The target was a TlpA family protein disulfide reductase from Saccharicrinis aurantiacus: MKHLILIIFLSLFLVNSYSQQTNVKSVNINQLKARFENSNDTIFFVNFWATWCKPCVEEMPLIENIQSSFKGIPVKVLLVSLDFKSQLESRLIPFIKENYVQSEVLILDEGNPNEWIPKVDKSWSGAIPACWIYHNKQEVFHEGQVNPKIIDDLLSKSISKQ

The starting design was a 69-residue minibinder: SKERRKKDLKKIKKAFEDGKMSAYMQEVNNPKSEDDKAFQKALEELADNYDDPEKAEEAFDAMEEILDR

Here is the predicted structure of the unmutated complex.
Amino acid sequence: MKHLILIIFLSLFLVNSYSQQTNVKSVNINQLKARFENSNDTIFFVNFWATWCKPCVEEMPLIENIQSSFKGIPVKVLLVSLDFKSQLESRLIPFIKENYVQSEVLILDEGNPNEWIPKVDKSWSGAIPACWIYHNKQEVFHEGQVNPKIIDDLLSKSISKQ
Amino acid sequence: SKERRKKDLKKIKKAFEDGKMSAYMQEVNNPKSEDDKAFQKALEELADNYDDPEKAEEAFDAMEEILDR
């Protein structure tokens, strides 16, 4: 009886931990910026993507392999999903589980792209994938897929004082 | 409004033709009219079939027709 109770308790603990791992918070652009705009010590690598965006999904392994530091500066990856909020449970959460997505996933809650897209970068066409890198009040924006050289260049630009 | 959705749809279609997708793909909040429901369904068809050019074109045609009627 005690061994059966212990096995059940351990199983419940593992299930709870896994469920917390897939909790996707909703943010608008102002809340997203509040996450990083006062940080001086961390590079934020913000990736805009969706499960229905083939080139976004294709590059995901490269985004997930961004190291947790760059030239001694901590790096935090935020995967900001443009998936429909009505499909959070049917598409986004299953995708996160099936693909073992490890980086923090947020779902975007905005109503008018003509208002929020310029808040990210005025030159952005809205095409995804795209990434927004922030460090110490320096912002770098990139529209399009990445590769290891592009990632290195973006991180380097984010810590340049020029 | 229909005029805003027409402009947004052009951006979605251009990104798709360039082998990308678009942040202008926004679901219809609380669709009440039959046109809103049909438009939302077409958006979902595009999201479900983005890698099938014929089905994607059908979704674009459906959205354009809804916005023109």

The site lay mostly on target loops, with the aromatic W52 and F84 as prominent features. A binder loop made backbone hydrogen bonds to target G126 and I128, binder helix 2 rested against target W52, F84 and R91, and helix 1 reached target N112 and N114. All structures and binding outcomes were computed, not measured. Each variant was made from and compared with the current lead, initially the starting design, and swaps always refer to binder residues.

## Variant 1: K11G + M25F + E27R

K11 in helix 1 grazed target N114. In the loop, M25 lay against target W52, while E27 touched target F84 and hydrogen-bonded to K85 and S86. The variant was predicted to bind far worse. No reliable pose emerged, so contacts could not show which swap was responsible.

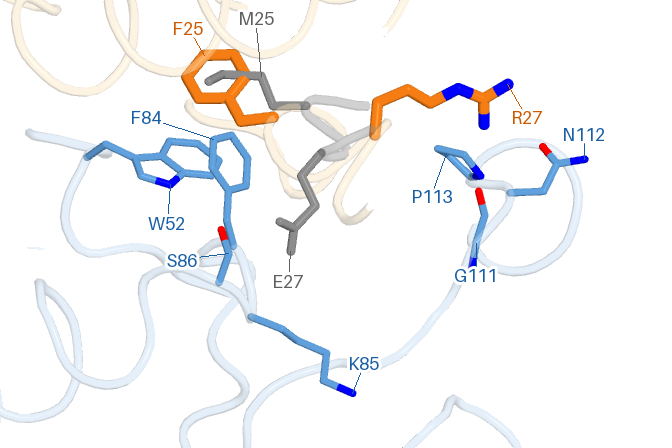
E27R and M25F laid onto the earlier pose near target W52, F84 and S86, with old side chains gray, new ones orange and target residues blue. These views use one predicted model apiece and draw its polar contacts as dashes; the description keeps to bonds found in a majority of the models.

## Variant 2: R4T + Y24K

R4 in helix 1 hydrogen-bonded to target N112, and loop residue Y24 covered target P113, I117 and G126. Predicted binding was worse. T4 only brushed target N114, while K24 kept P113 and bonded to N114 but left I117 and G126. New hydrogen bonds from binder Q26 and N29 apparently did not offset the losses.

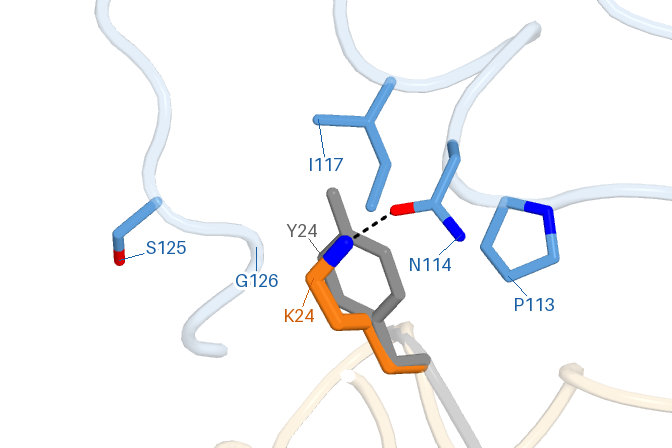
Y24K beside target P113, N114, I117 and G126.

## Variant 3: L43I + D48L

In helix 2, L43 touched target F84 and D48 formed a salt bridge with target R91. The pair was predicted to bind worse. Both new side chains kept the same neighbours, but leucine could not pair with arginine's charge, making the lost salt bridge the likelier cost.

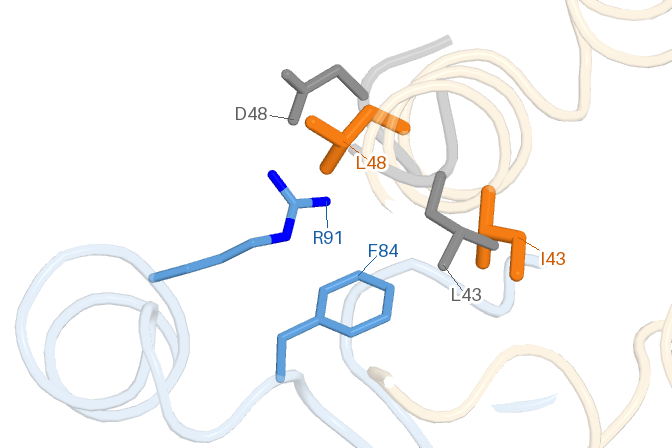
D48L and L43I with target F84 and R91.

## Variant 4: M25E + Y50F

Loop residues M25 and Y50 both contacted target W52, and Y50 also reached target K54. This variant was predicted to bind far worse. F50 made no stable contact, and E25 stayed against W52. Either losing the tyrosine's contacts or placing a charge beside the indole ring could have been costly.

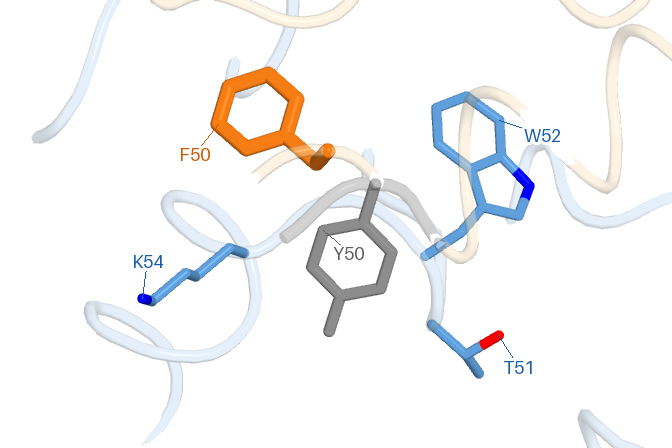
Y50F near target T51, W52 and K54.

## Variant 5: K20R + E27S

In the loop, K20 lay against target A127, and E27 engaged target F84, K85 and S86. Predicted binding was essentially unchanged, and the current lead stayed. R20 formed a salt bridge with target E143, S27 only skimmed target G111 and P113, and binder Q26 bonded to the backbone of target L82 and D83. The E27 contacts thus seemed dispensable or replaceable.

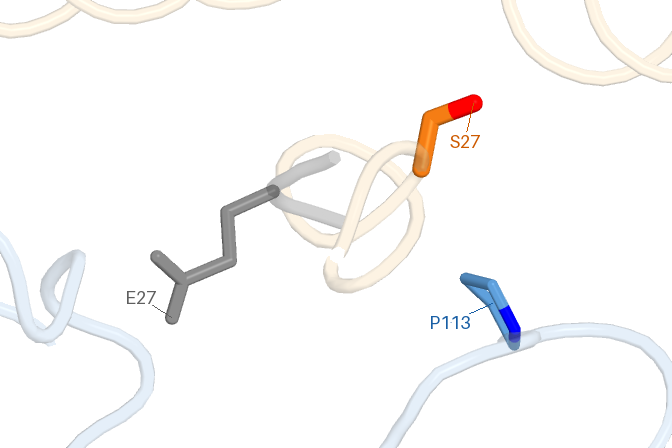
E27S near target P113, with the old binder laid onto the new pose.

## Variant 6: D8E + Q26P

D8 in helix 1 hydrogen-bonded to target N114, and loop residue Q26 rested on target P113. With both swaps, the design was predicted to bind far worse. Each new residue made only glancing contacts, and binder E27 lost a hydrogen bond to target S86. Proline's restricted backbone may have distorted the loop.

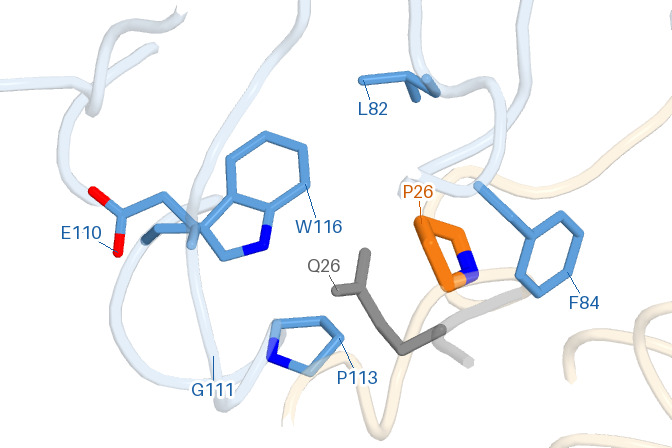
Q26P among target L82, F84, G111 and P113.

## Variant 7: M21A + E27V

Loop residue M21 sat against target W52, C53 and I128, with a backbone hydrogen bond to I128, while E27 engaged target F84 through S86. The variant was predicted to bind better and became the current lead. A21 kept all of methionine's partners, suggesting that a long side chain was unnecessary. V27 hardly reached the target, but binder N29, Q40 and E44 gained contacts with target D109, F84 and S86, respectively. The smaller residues may have let the binder settle more favorably.

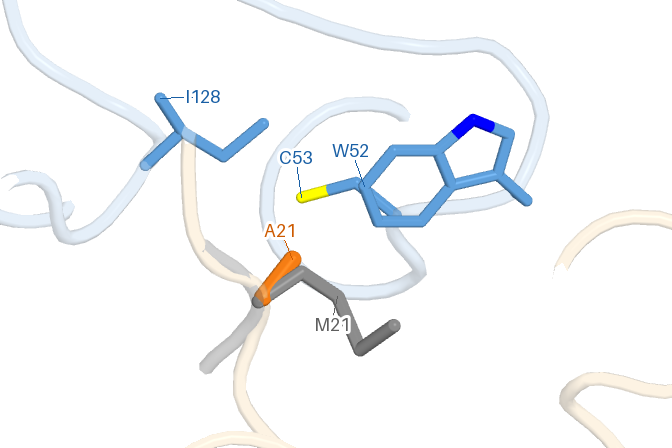
M21A with target W52, C53 and I128.

## Variant 8: F16Y + S22L + N30K

F16 in helix 1 and N30 in the loop had no stable target contacts, and S22 lightly touched target W52 and G126 through I128. Binding was predicted to be far worse. L22 lay against target G126 and A127, while Y16 and K30 found no steady partner. These contacts did not explain the drop.

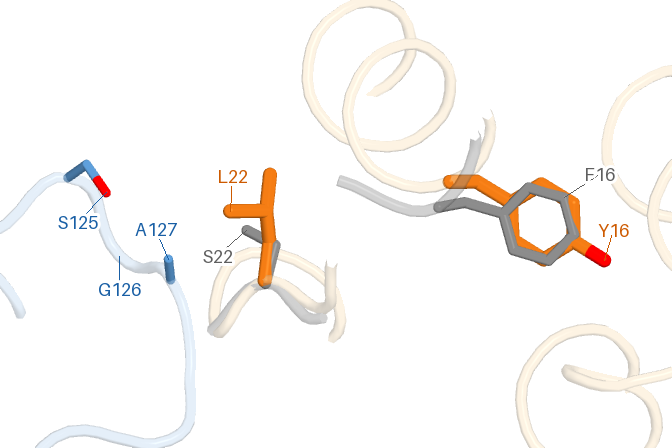
S22L and F16Y with target S125, G126 and A127.

## Variant 9: D8A + S22L + Y24Q

D8 bonded to target N114, S22 skimmed the region around target A127, and Y24 covered target P113, I117 and G126. Predicted to bind better, this combination became the current lead. A8 had no stable contact, L22 rested on target A127, and Q24 hydrogen-bonded to the backbone of target S125. The loop's gains plausibly outweighed the lost contacts. Since S22L was also in variant 8, that earlier drop more likely involved its companion swaps.

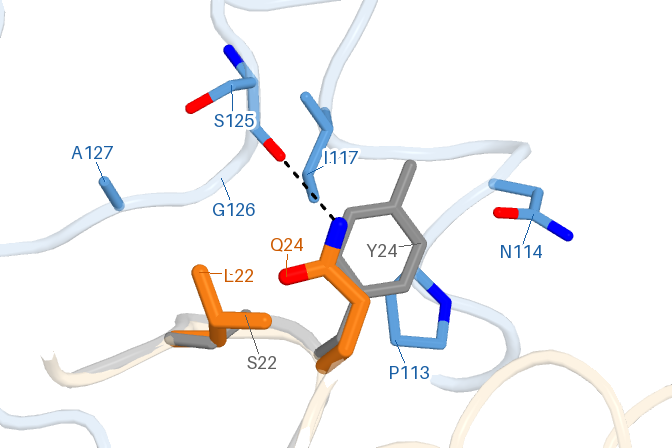
Y24Q and S22L near target P113, I117, S125 and A127.

## Variant 10: N30K + Q40K

N30 now grazed target D109, and Q40 in helix 2 touched target F84. The variant was predicted to bind better and took over as the current lead. K30 lay along target D109, E110 and G111 and formed a salt bridge with D109, while K40 kept F84. A positive charge at this acidic patch probably helped. N30K had made no such contact in variant 8, so its value seemed to depend on context.

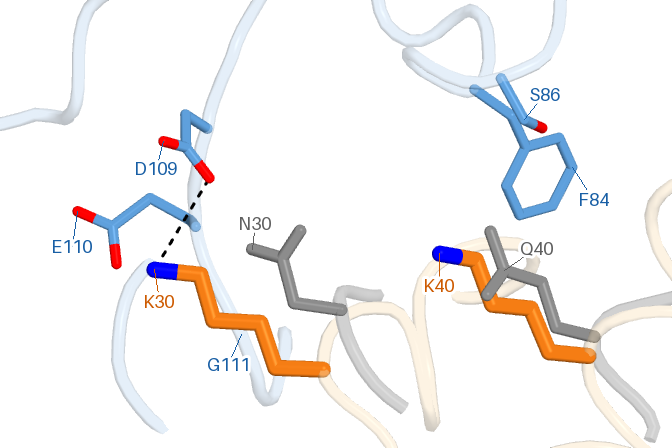
N30K and Q40K with target F84, D109, E110 and G111.

## Variant 11: A23P + K30E

Loop residue A23 touched target W116 and made a backbone hydrogen bond with target G126, while K30 paired with target D109. Predicted binding was far worse, with no dependable pose. Proline lacks a backbone amide hydrogen and may have disrupted the pairing, and glutamate may have been repelled by the acidic patch.

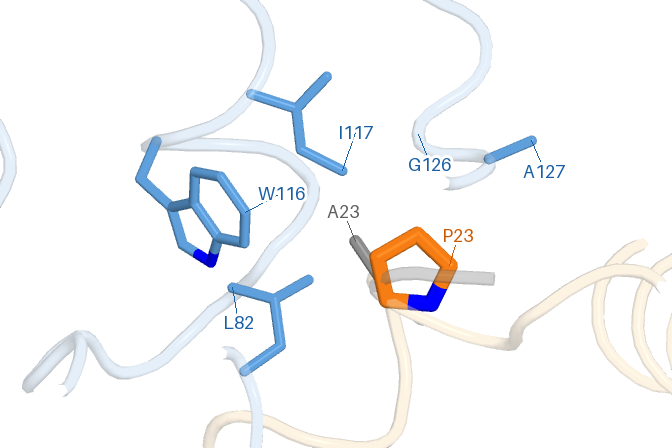
A23P near target W116, I117 and G126.

## Variant 12: E44L + A47F

In helix 2, E44 touched target F84 and hydrogen-bonded to S86 and Q87, while A47 sat against target W52 and F84. This pair was predicted to bind far worse, and its placement was uncertain. Phenylalanine was perhaps too large to fit beside the two rings, and leucine could not supply a side-chain hydrogen bond.

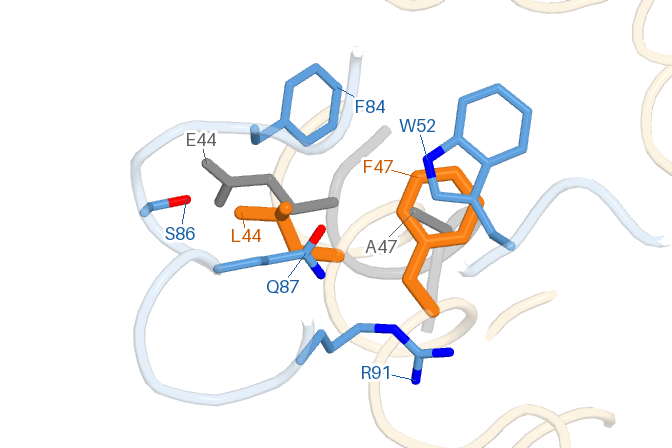
A47F and E44L among target W52, F84, S86 and Q87.

## Variant 13: E44I + Y50L

E44 engaged target F84, S86 and Q87, and Y50 leaned on target W52. The design was predicted to bind far worse. I44 still touched F84 and Q87 but lost the hydrogen bonds, and L50 stayed on W52. Binder L43 and A47 both left target F84, suggesting that helix 2 sat less snugly.

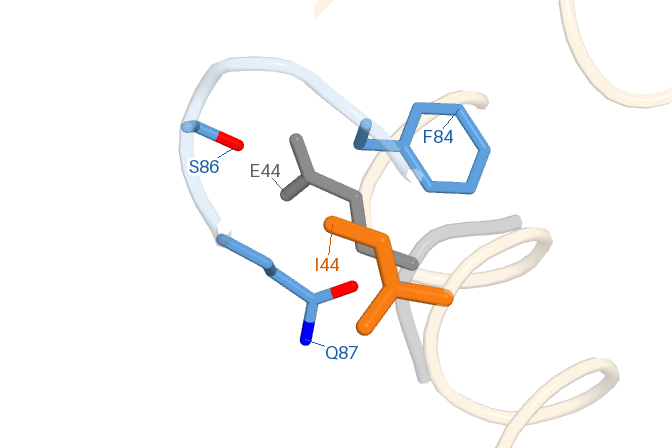
E44I beside target F84, S86 and Q87.

## Variant 14: A23H + E44Y + D48E

A23 contacted target W116 and G126, E44 engaged target F84, S86 and Q87, and D48 bonded to target Q87 and R91. Together the swaps were predicted to make binding far worse. No reliable complex was obtained. Each swap enlarged an interface side chain, so crowding was a plausible cause.

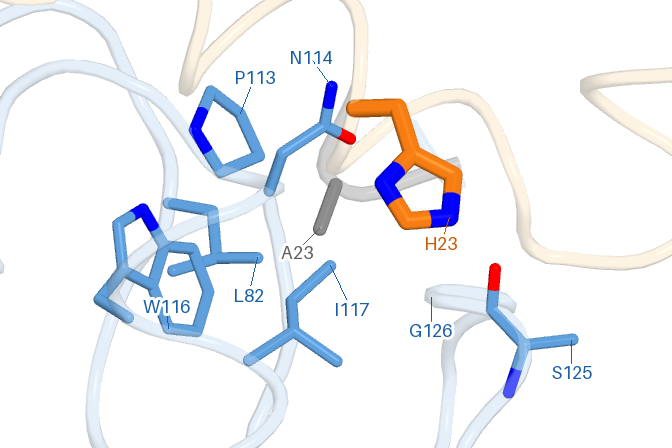
A23H laid onto the earlier pose near target W116, I117 and G126.

## Variant 15: L22K + V27M + D48N

L22 rested on target A127, V27 brushed target N112 and P113, and D48 bonded to target Q87 and R91. The variant was predicted to bind far worse and could not be placed with confidence. Removing the charge opposite R91 was one possible cause, consistent with variant 3, though either loop swap could have contributed.

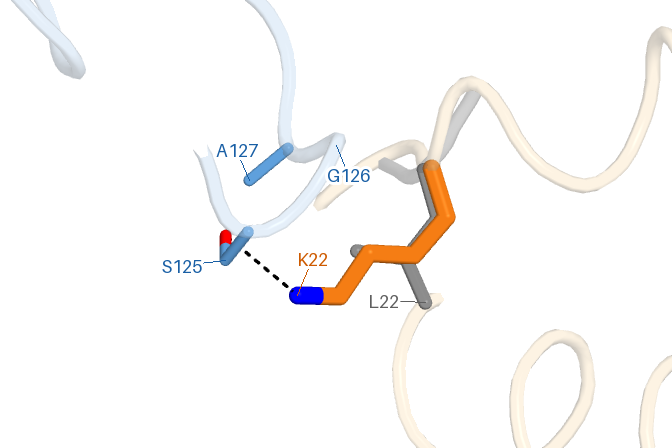
L22K with target S125, G126 and A127.

## Variant 16: Q26Y + N29W

Loop residues Q26 and N29 hydrogen-bonded to the backbone of target L82 and E110, respectively. Binding was predicted to be far worse, and the pose was unresolved. Bulky rings probably could not reproduce the bonds that the slimmer amides had made close to the target backbone.

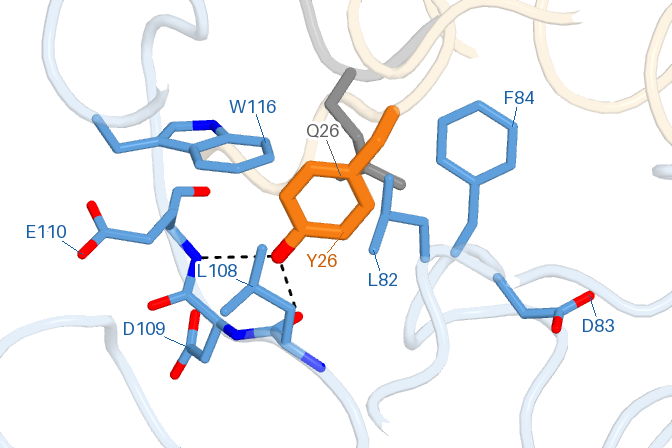
Q26Y among target L82, D83, F84 and E110.

## Variant 17: R4E + E17K

In helix 1, R4 touched target N112, while E17 had no stable target contact. Predicted binding was about the same, so the current lead was retained. E4 hydrogen-bonded to target N112 but lay near the like-charged target E115, and K17 stayed clear. Tolerance of both charge reversals suggested that these positions were peripheral.

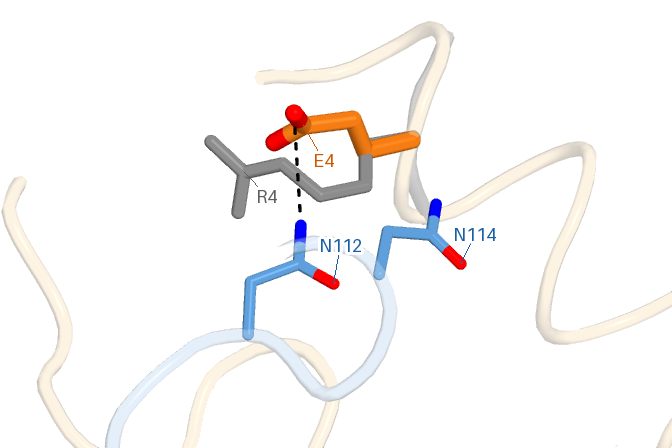
R4E beside target N112 and N114.

## Variant 18: V27Y + E44L

V27 skimmed target N112 and P113, and E44 engaged target F84, S86 and Q87. This variant was predicted to bind far worse and gave no trustworthy pose. Lost hydrogen bonding at position 44 or added bulk at 27 could have been responsible, as both had accompanied earlier declines.

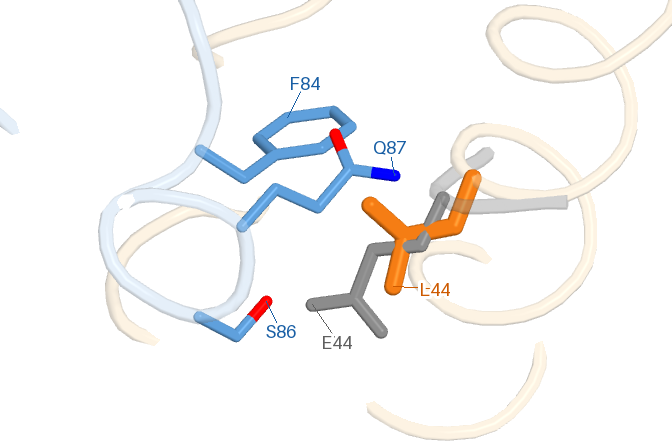
E44L with target F84, S86 and Q87.

## The final design and what the predictions favored

The best design was variant 10, which carried D8A + M21A + S22L + Y24Q + E27V + N30K + Q40K and was predicted to bind far better than the start, with a confidently modelled interface: SKERRKKALKKIKKAFEDGKALAQMQVVNKPKSEDDKAFKKALEELADNYDDPEKAEEAFDAMEEILDR

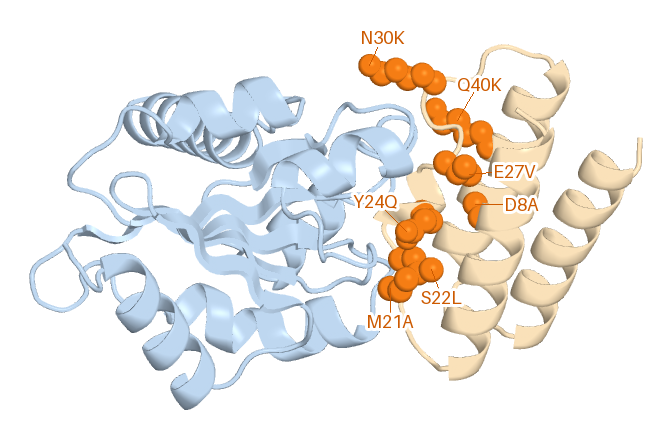
The final complex, with the target pale blue, the binder pale orange and side chains that differ from the start as orange spheres.

No swap was tested alone, so preferences at single positions remained inferences. The predictions favored a binder loop whose backbone paired with target I128 and G126, using small alanines at 21 and 23. Around them, nonpolar L22 and M25 met target A127 and W52, amides at 24, 26 and 29 bonded to the target backbone, and a positive residue at 30 faced target D109.

In and just beyond helix 2, the predictions favored L43, a small A47 and Y50 against target F84 and W52, supported by glutamate at 44 for target S86 and Q87 and aspartate at 48 for target R91. Helix 1 contacts appeared to matter less. The changes to avoid, according to these predictions, were proline at 23 or 26, bulky residues at 23, 26, 27, 29 or 47, negative charge at 25 or 30, and replacement of binder E44, D48 or Y50.